Shaping a nanobody against Rheinheimera glutathione peroxidase

A surface that mixes hydrophobic side chains with acids and bases poses a chemical problem: a binder has to cover the oily parts without stripping water from charges that it cannot pair. The site considered here, formed largely by loops and strands of glutathione peroxidase from Rheinheimera, is such a surface.

The target sequence was: MNDTVKNDTARPELPDRLSVNPRSKHYVAAIFEHDIGIKLNGKERFDVEEYCISEGWVKVAAAKALDRRGQPLLMTLKGTVEAFYR

The starting nanobody was: EVQLQASGGGFVQPGGSLRLSCAASGATGSLLSAGWFRQAPGKEREFVSAILLKMSSIHYYADSVKGRFTISRDNSKNTVYLQMNSLRAEDTATYYCAWSKDYINPDDADYWGQGTQVTVSS

The predicted pose of the binder on its target:
């Protein structure tokens, strides 16, 4: 136990890679109790569903439509990624 | 366990507007998406709109309502809204809100509201 209880429900450090998809191994429930912002190349985006800072990419909805299984079509955009709590 | 309260339905003339609300209570921290479906008598339930609740706030709409309906959310109240403008007779249906731990799809969501009736008639 790294610290038994921080008692402030402190916002965890944002990971190198994070996904909103609950089936992804990069989903972290505790982080999503807070508001997350993402910038790509210094400009904030509001369509990011996964990011990776070290590899320099985000996955964004490619269209405002869902496929037959209710999943968005995603595309990868490369660049300098910053993640932050609002 | 999540409970949903839907409201805002009613009777309206063609061209009118209504605003539906869906408030979620309980263990809502794991929810990814919320949305609206509708079902007219004798028809299958159809997707209307959905919004993501985490990191992304992308909105999705069925083609039949695009440009007339707007989904929005208020995270501080765990509430989503459907603003319905330029209503038509074919929008008459029971409207159901749904919330999910995953992306909402036409046939599957984790939590459903009781439904609220929208009737558009002259």
């Amino acid at each position: 136990m790294n610290d038994t209880v921080k008692n402030d429900t402190a916002r965890p450090e944002l990971p190198d890679r994070l996904s909103v998809n609950p089936r992804s191994k990069h989903y972290v429930a505790a982080i999503f109790e807070h508001d997350i912002g993402i910038k790509l190349n210094g400009k904030e985006r509001f369509d990011v569903e996964e990011y990776c800072i070290s590899e320099g990419w985000v996955k964004v909805a490619a269209a405002k439509a869902l496929d037959r299984r209710g999943q968005p079509l995603l595309m990868t955009l490369k660049g300098t990624v910053e993640a932050f709590y609002r | 366990e999540v409970q949903l309260q839907a409201s805002g339905g009613g009777f309206v003339q063609p061209g009118g507007s209504l605003r539906l609300s869906c408030a979620a209570s309980g263990a809502t921290g794991s929810l990814l998406s919320a949305g609206w479906f509708r079902q007219a008598p004798g028809k299958e339930r159809e997707f209307v709109s959905a919004i993501l609740l985490k990191m992304s706030s992308i909105h999705y709409y069925a083609d039949s309502v695009k440009g007339r309906f707007t989904i929005s959310r208020d995270n501080s109240k765990n509430t989503v809204y459907l603003q319905m403008n330029s209503l038509r007779a074919e929008d008459t249906a029971t409207y159901y809100c749904a919330w999910s731990k995953d992306y909402i799809n036409p046939d599957d969501a984790d939590y459903w509201g009781q439904g609220t009736q929208v009737t558009v008639s002259s």

All structures and outcomes described here were computed, and none was measured. Residues are numbered sequentially along each chain, not by an antibody scheme. Each variant was compared with the parent sequence, meaning the best design up to that point.

When Met55Val in CDR2 and Asp102Pro in CDR3 were introduced together, the predicted result was a large impairment of binding. Met55 had nestled among target Val20, Phe32, Ile36, Ile38, Val48, Glu49 and Tyr51, while Asp102 had formed a salt bridge with target Arg23. The variant could not be placed reliably. Lost packing and a lost charge pair were both plausible causes, and this variant could not separate them.

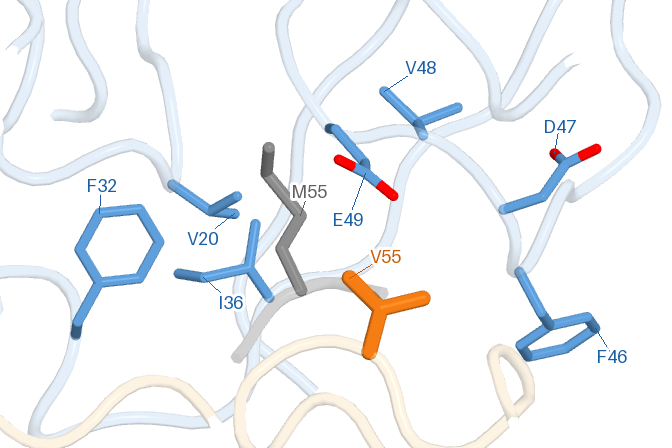
Met55Val overlaid on the parent pose, with the old side chain gray, the new one orange and target residues, including Phe32 and Ile36, blue. Only one of the repeated predictions is pictured each time, with dashes for its possible hydrogen bonds; the discussion ignores those that don't recur across predictions.

With Leu32Pro in CDR1, modelled binding came out far weaker than for the parent sequence. Leu32 had rested against target Val20 and Pro22, and no dependable arrangement emerged with proline, which may have both shortened the side chain's reach and strained the loop.

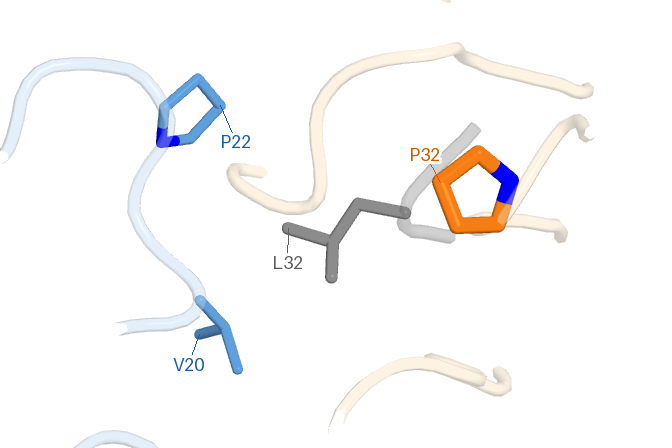
Leu32Pro with target Val20 and Pro22.

According to the model, Ile58Lys in CDR2 lowered affinity. Ile58 had lain against target Asp47 and Ala61, and the variant's position was uncertain. A nearby acid evidently did not guarantee that lysine could replace a compact, branched side chain.

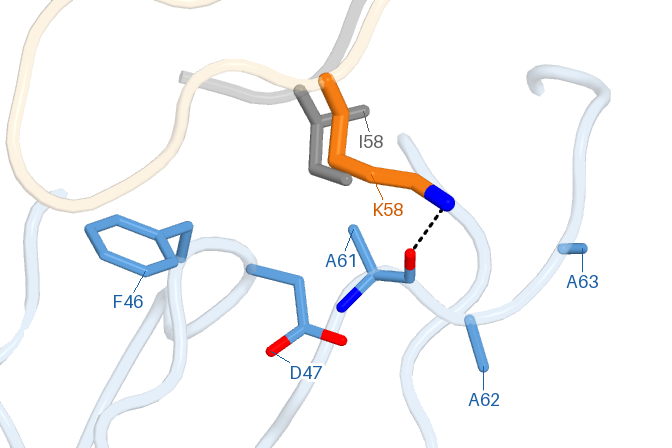
Ile58Lys with target Phe46, Asp47 and Ala61.

Introducing Tyr103Arg in CDR3 severely impaired predicted binding. The tyrosine had hydrogen-bonded to target Glu49 and packed against it, Gln71 and Pro72. No trustworthy complex emerged with arginine, which can pair with an acid but presumably could not reproduce the ring's fit.

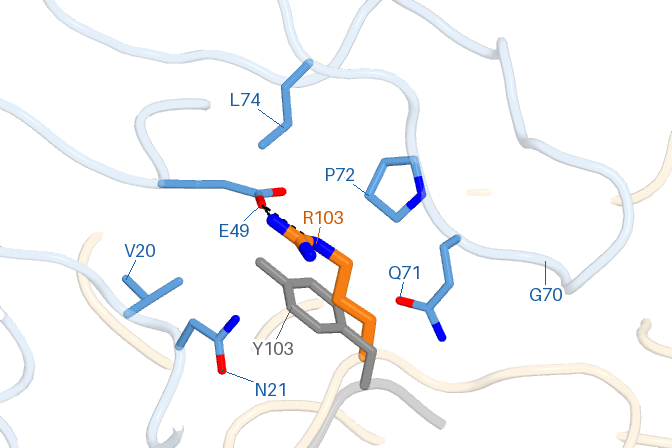
Tyr103Arg with target Glu49, Gln71 and Pro72.

With Lys54Trp in CDR2, computed binding was much weaker. Lys54 had touched target Val20 and Phe32 and donated a hydrogen bond to the Phe32 backbone. The new contacts were unresolved, but a rigid indole probably could not follow the path of the slender lysine.

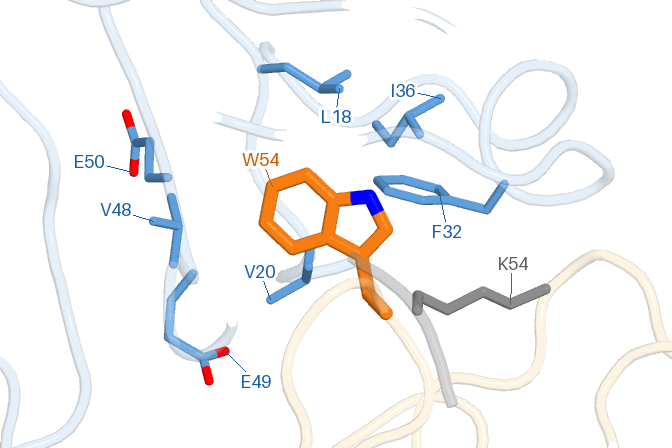
Lys54Trp with target Val20, Phe32 and Ile36.

The model indicated that Leu52Ala in CDR2 reduced affinity. Leu52 had leaned on target Glu49, and the variant had no well-defined placement. Alanine was probably too short to keep that contact.

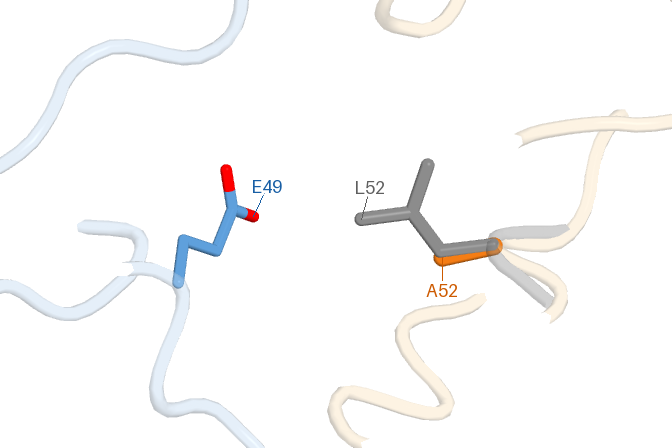
Leu52Ala overlaid on the parent pose, with target Glu49.

When Leu32Met was introduced, the prediction was impaired binding. Leucine's contacts with target Val20 and Pro22 gave way to an uncertain complex. Since methionine is also hydrophobic, shape seemed to matter here, and a flexible, unbranched chain may have fitted less well.

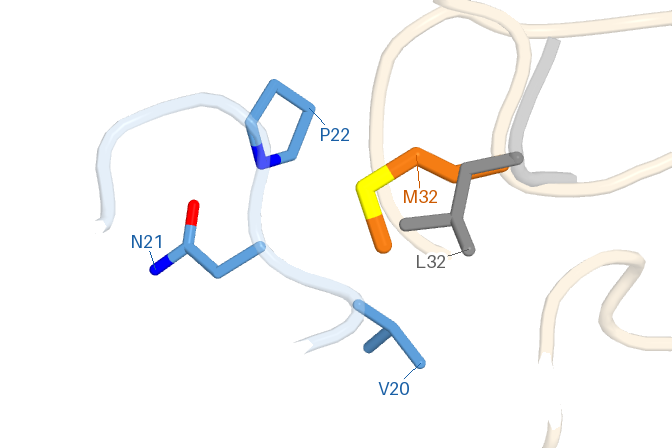
Leu32Met with target Val20, Asn21 and Pro22.

With Leu52Gln, expected binding fell far below that of the parent sequence. An amide could in principle hydrogen-bond to target Glu49, but no reliable structure supported this. Glutamine may have given up leucine's packing against that residue without a strong interaction in return.

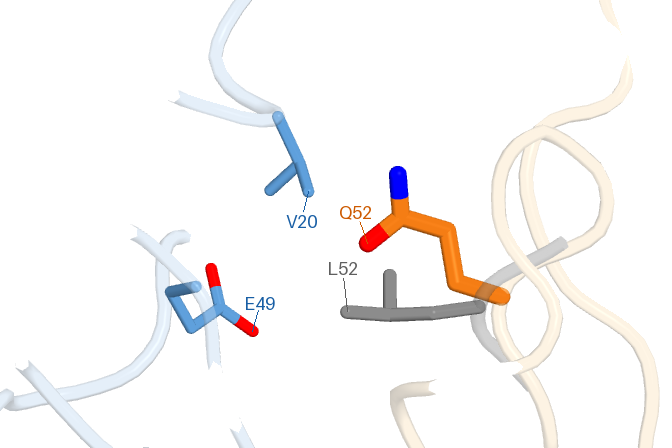
Leu52Gln with target Val20 and Glu49.

By the model's estimate, Gly29Arg and Ser30Gly together in CDR1 raised affinity. Gly29 had made no consistent contact, whereas Arg29 lay against Glu33 in a target helix and formed a salt bridge with it. Position 30 only grazed target Tyr27 before and after. The charge pair was an appealing explanation, although glycine's flexibility could also have contributed. Both substitutions entered the parent sequence.

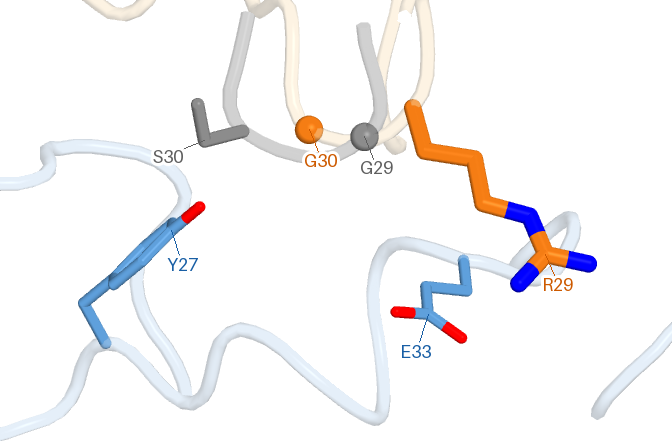
Gly29Arg and Ser30Gly with target Tyr27 and Glu33.

Introducing Asn105Leu in CDR3 brought a large predicted loss of binding. Asn105 had packed against target Arg69 and hydrogen-bonded to its backbone. Leucine is similar in size but its side chain cannot make that bond, which may explain why the variant found no convincing position.

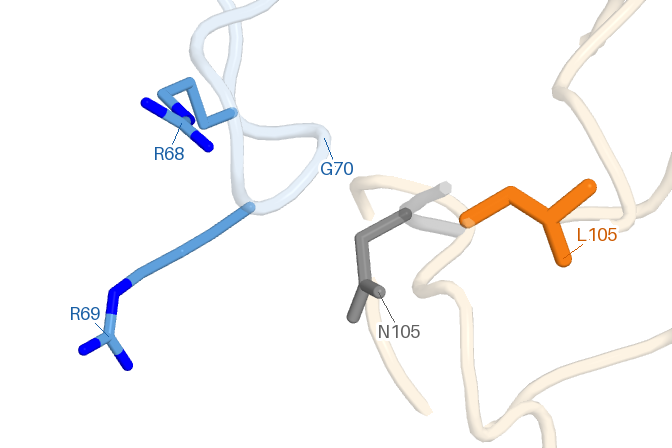
Asn105Leu overlaid on the parent pose, with target Arg68, Arg69 and Gly70.

With Ile104Leu in CDR3, modelled binding came out stronger, and the substitution was kept. The residue itself merely brushed the target, at Gly70 before and Leu66 afterward. Elsewhere, binder Tyr60 gained packing against target Ala65, and binder Tyr61 made a backbone-to-backbone hydrogen bond with target Lys64. Meanwhile, binder Arg29 lost its packing and salt bridge with target Glu33, and binder Tyr103 stopped packing against target Glu49. The interface may have resettled, but these mixed changes did not clearly explain the gain.

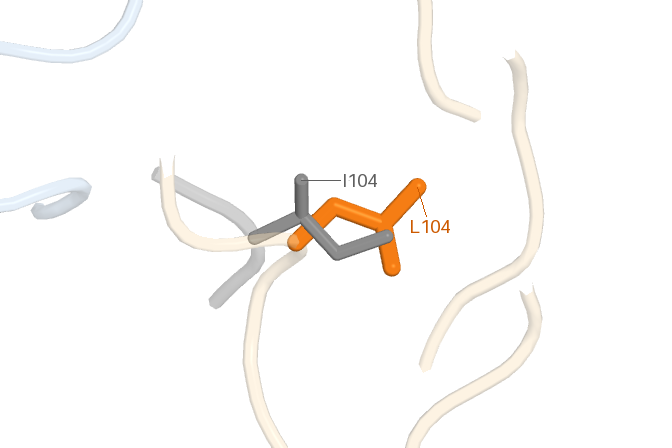
Ile104Leu, with no target residue close enough to be drawn.

In the model, Arg29Gly combined with Gly30Leu lowered affinity. Arg29 by then only skimmed target Glu33, and its replacement made glancing contact with target Phe32 and Glu33. Position 30 went from grazing those two residues to packing against target Ala29. Removing the charge or adding bulk could each have been responsible.

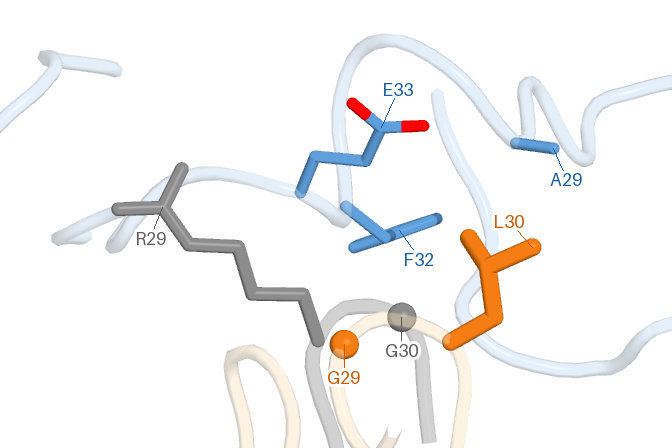
Arg29Gly and Gly30Leu with target Ala29, Phe32 and Glu33.

When Lys54Asn was introduced, predicted binding suffered greatly. In this parent sequence, Lys54 packed against target Phe32, hydrogen-bonded to its backbone and formed a salt bridge with target Asp35. The variant's placement was unclear, and the shorter, neutral asparagine probably lacked both the reach and the charge.

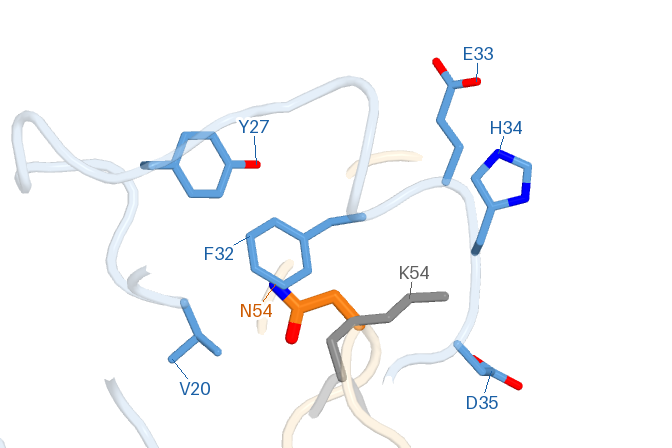
Lys54Asn with target Phe32, His34 and Asp35.

With Gly30Phe, computed binding came out far weaker. Where glycine had scarcely met target Phe32 and Glu33, the new ring packed against Glu33, as did binder Arg29. These added contacts did not account for the loss. The loop may have needed a small residue to adopt its preferred shape.

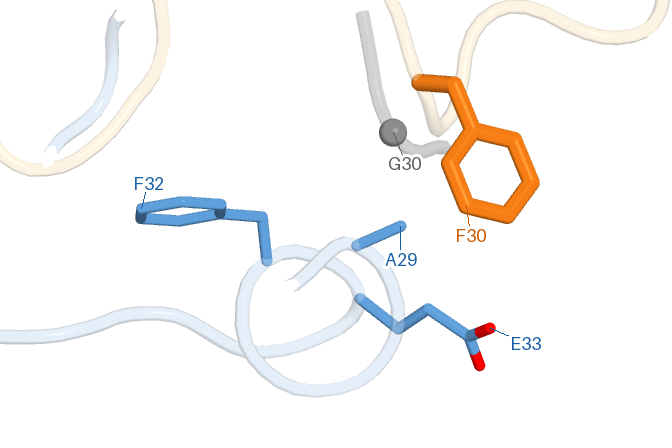
Gly30Phe with target Ala29, Phe32 and Glu33.

According to the model, Leu52Arg boosted affinity, and it joined the parent sequence. Simple packing against target Glu49 became a salt bridge, suggesting that arginine offered the reach and charge that alanine and glutamine had not. Binder Phe47 also gained contact with target Leu66, as did binder Met55 with target Leu18. A hydrogen bond to the target Phe46 backbone passed from binder Ser57 to Ser56, while binder Ile58 lost its packing against target Ala61 and binder Tyr60 its hydrogen bond to target Glu49.

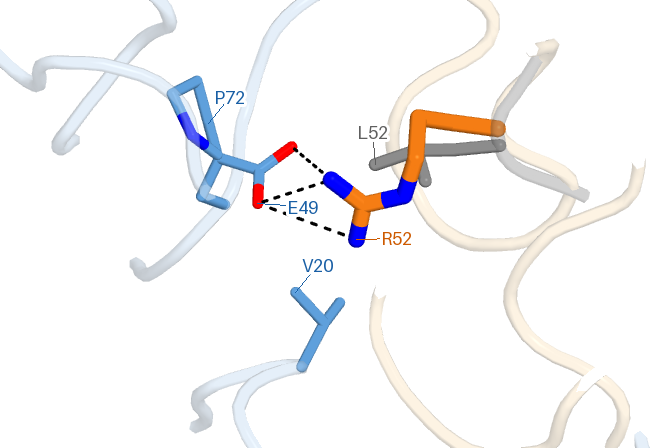
Leu52Arg with target Val20, Glu49 and Pro72.

Introducing Leu32Ile improved predicted binding, and the substitution was carried forward. Leucine at this stage packed only against target Val20, whereas isoleucine reached both Val20 and Pro22. Branching nearer the backbone seemed to suit this patch. The gain came even though binder Met55 lost its contact with target Leu18 and binder Lys77 lost a salt bridge with target Asp35.

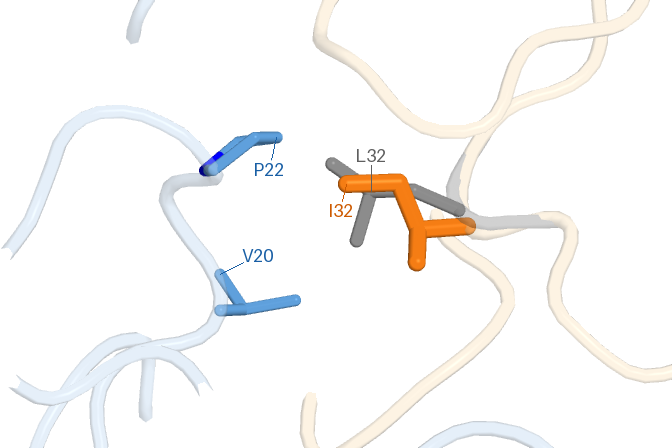
Leu32Ile with target Val20 and Pro22.

With Asp102Pro alone, modelled binding was far weaker than for the parent sequence. Asp102 had touched target Pro22 and paired with target Arg23. Proline packed against target Val20 and Pro22 but forfeited the salt bridge. Binder Lys54 also lost its bonds to target Asp35 and the His34 backbone, and binder Tyr103 its hydrogen bond to target Glu49. New contacts from binder Ile32, Tyr103 and Asn105 apparently could not compensate. The proline could therefore have contributed to the earlier result with Met55Val, whose own effect remained unknown.

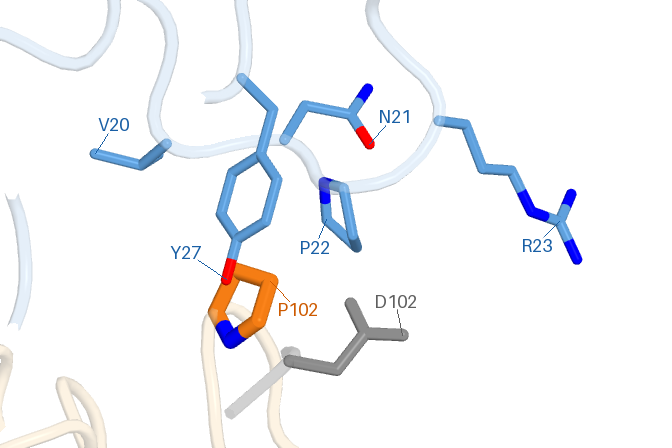
Asp102Pro with target Val20, Pro22 and Arg23.

The best design carried Gly29Arg, Ser30Gly, Leu32Ile, Leu52Arg and Ile104Leu. It was predicted to bind far better than the starting nanobody, with a confidently modelled interface.

Its sequence was: EVQLQASGGGFVQPGGSLRLSCAASGATRGLISAGWFRQAPGKEREFVSAIRLKMSSIHYYADSVKGRFTISRDNSKNTVYLQMNSLRAEDTATYYCAWSKDYLNPDDADYWGQGTQVTVSS

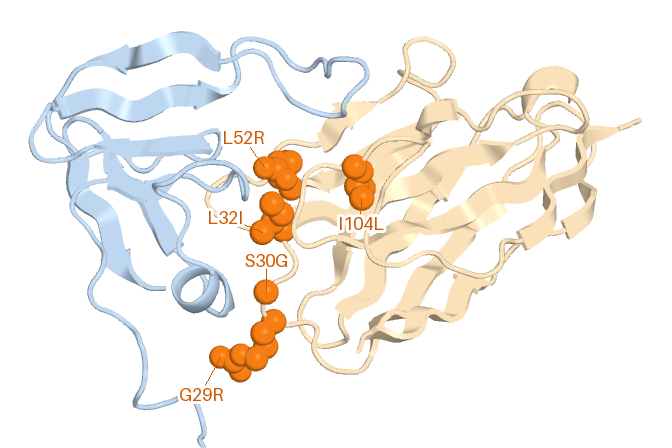
The whole final complex, with the target pale blue, the binder pale orange and side chains that differ from the start as orange spheres.

Taken together, the predictions favored a binder that combined hydrophobic packing with well-matched charges. In CDR2, Met55 lay among target Phe32, Ile36, Ile38 and Tyr51, flanked by long, positive side chains: Arg52 for target Glu49, and Lys54 for target Asp35 and the nearby backbone. In CDR3, they favored an acid at 102 for target Arg23, tyrosine at 103 to bond with target Glu49 and cover Pro72, and asparagine at 105 beside target Arg69. In CDR1, they preferred a branched hydrophobic residue at 32, with isoleucine the best tried, and Arg29 near target Glu33 together with glycine at 30. Binder Ile58 rested on target Asp47, while framework Phe47 and Tyr60 met the target loop around Leu66.

The predictions argued against proline at binder positions 32 and 102, methionine at 32, bulk at 30, alanine or glutamine at 52, and new positive charges at 58 or 103. They also disfavored giving up the polar contacts of 54, 102 and 105, and extra packing alone was no assurance of better predicted binding.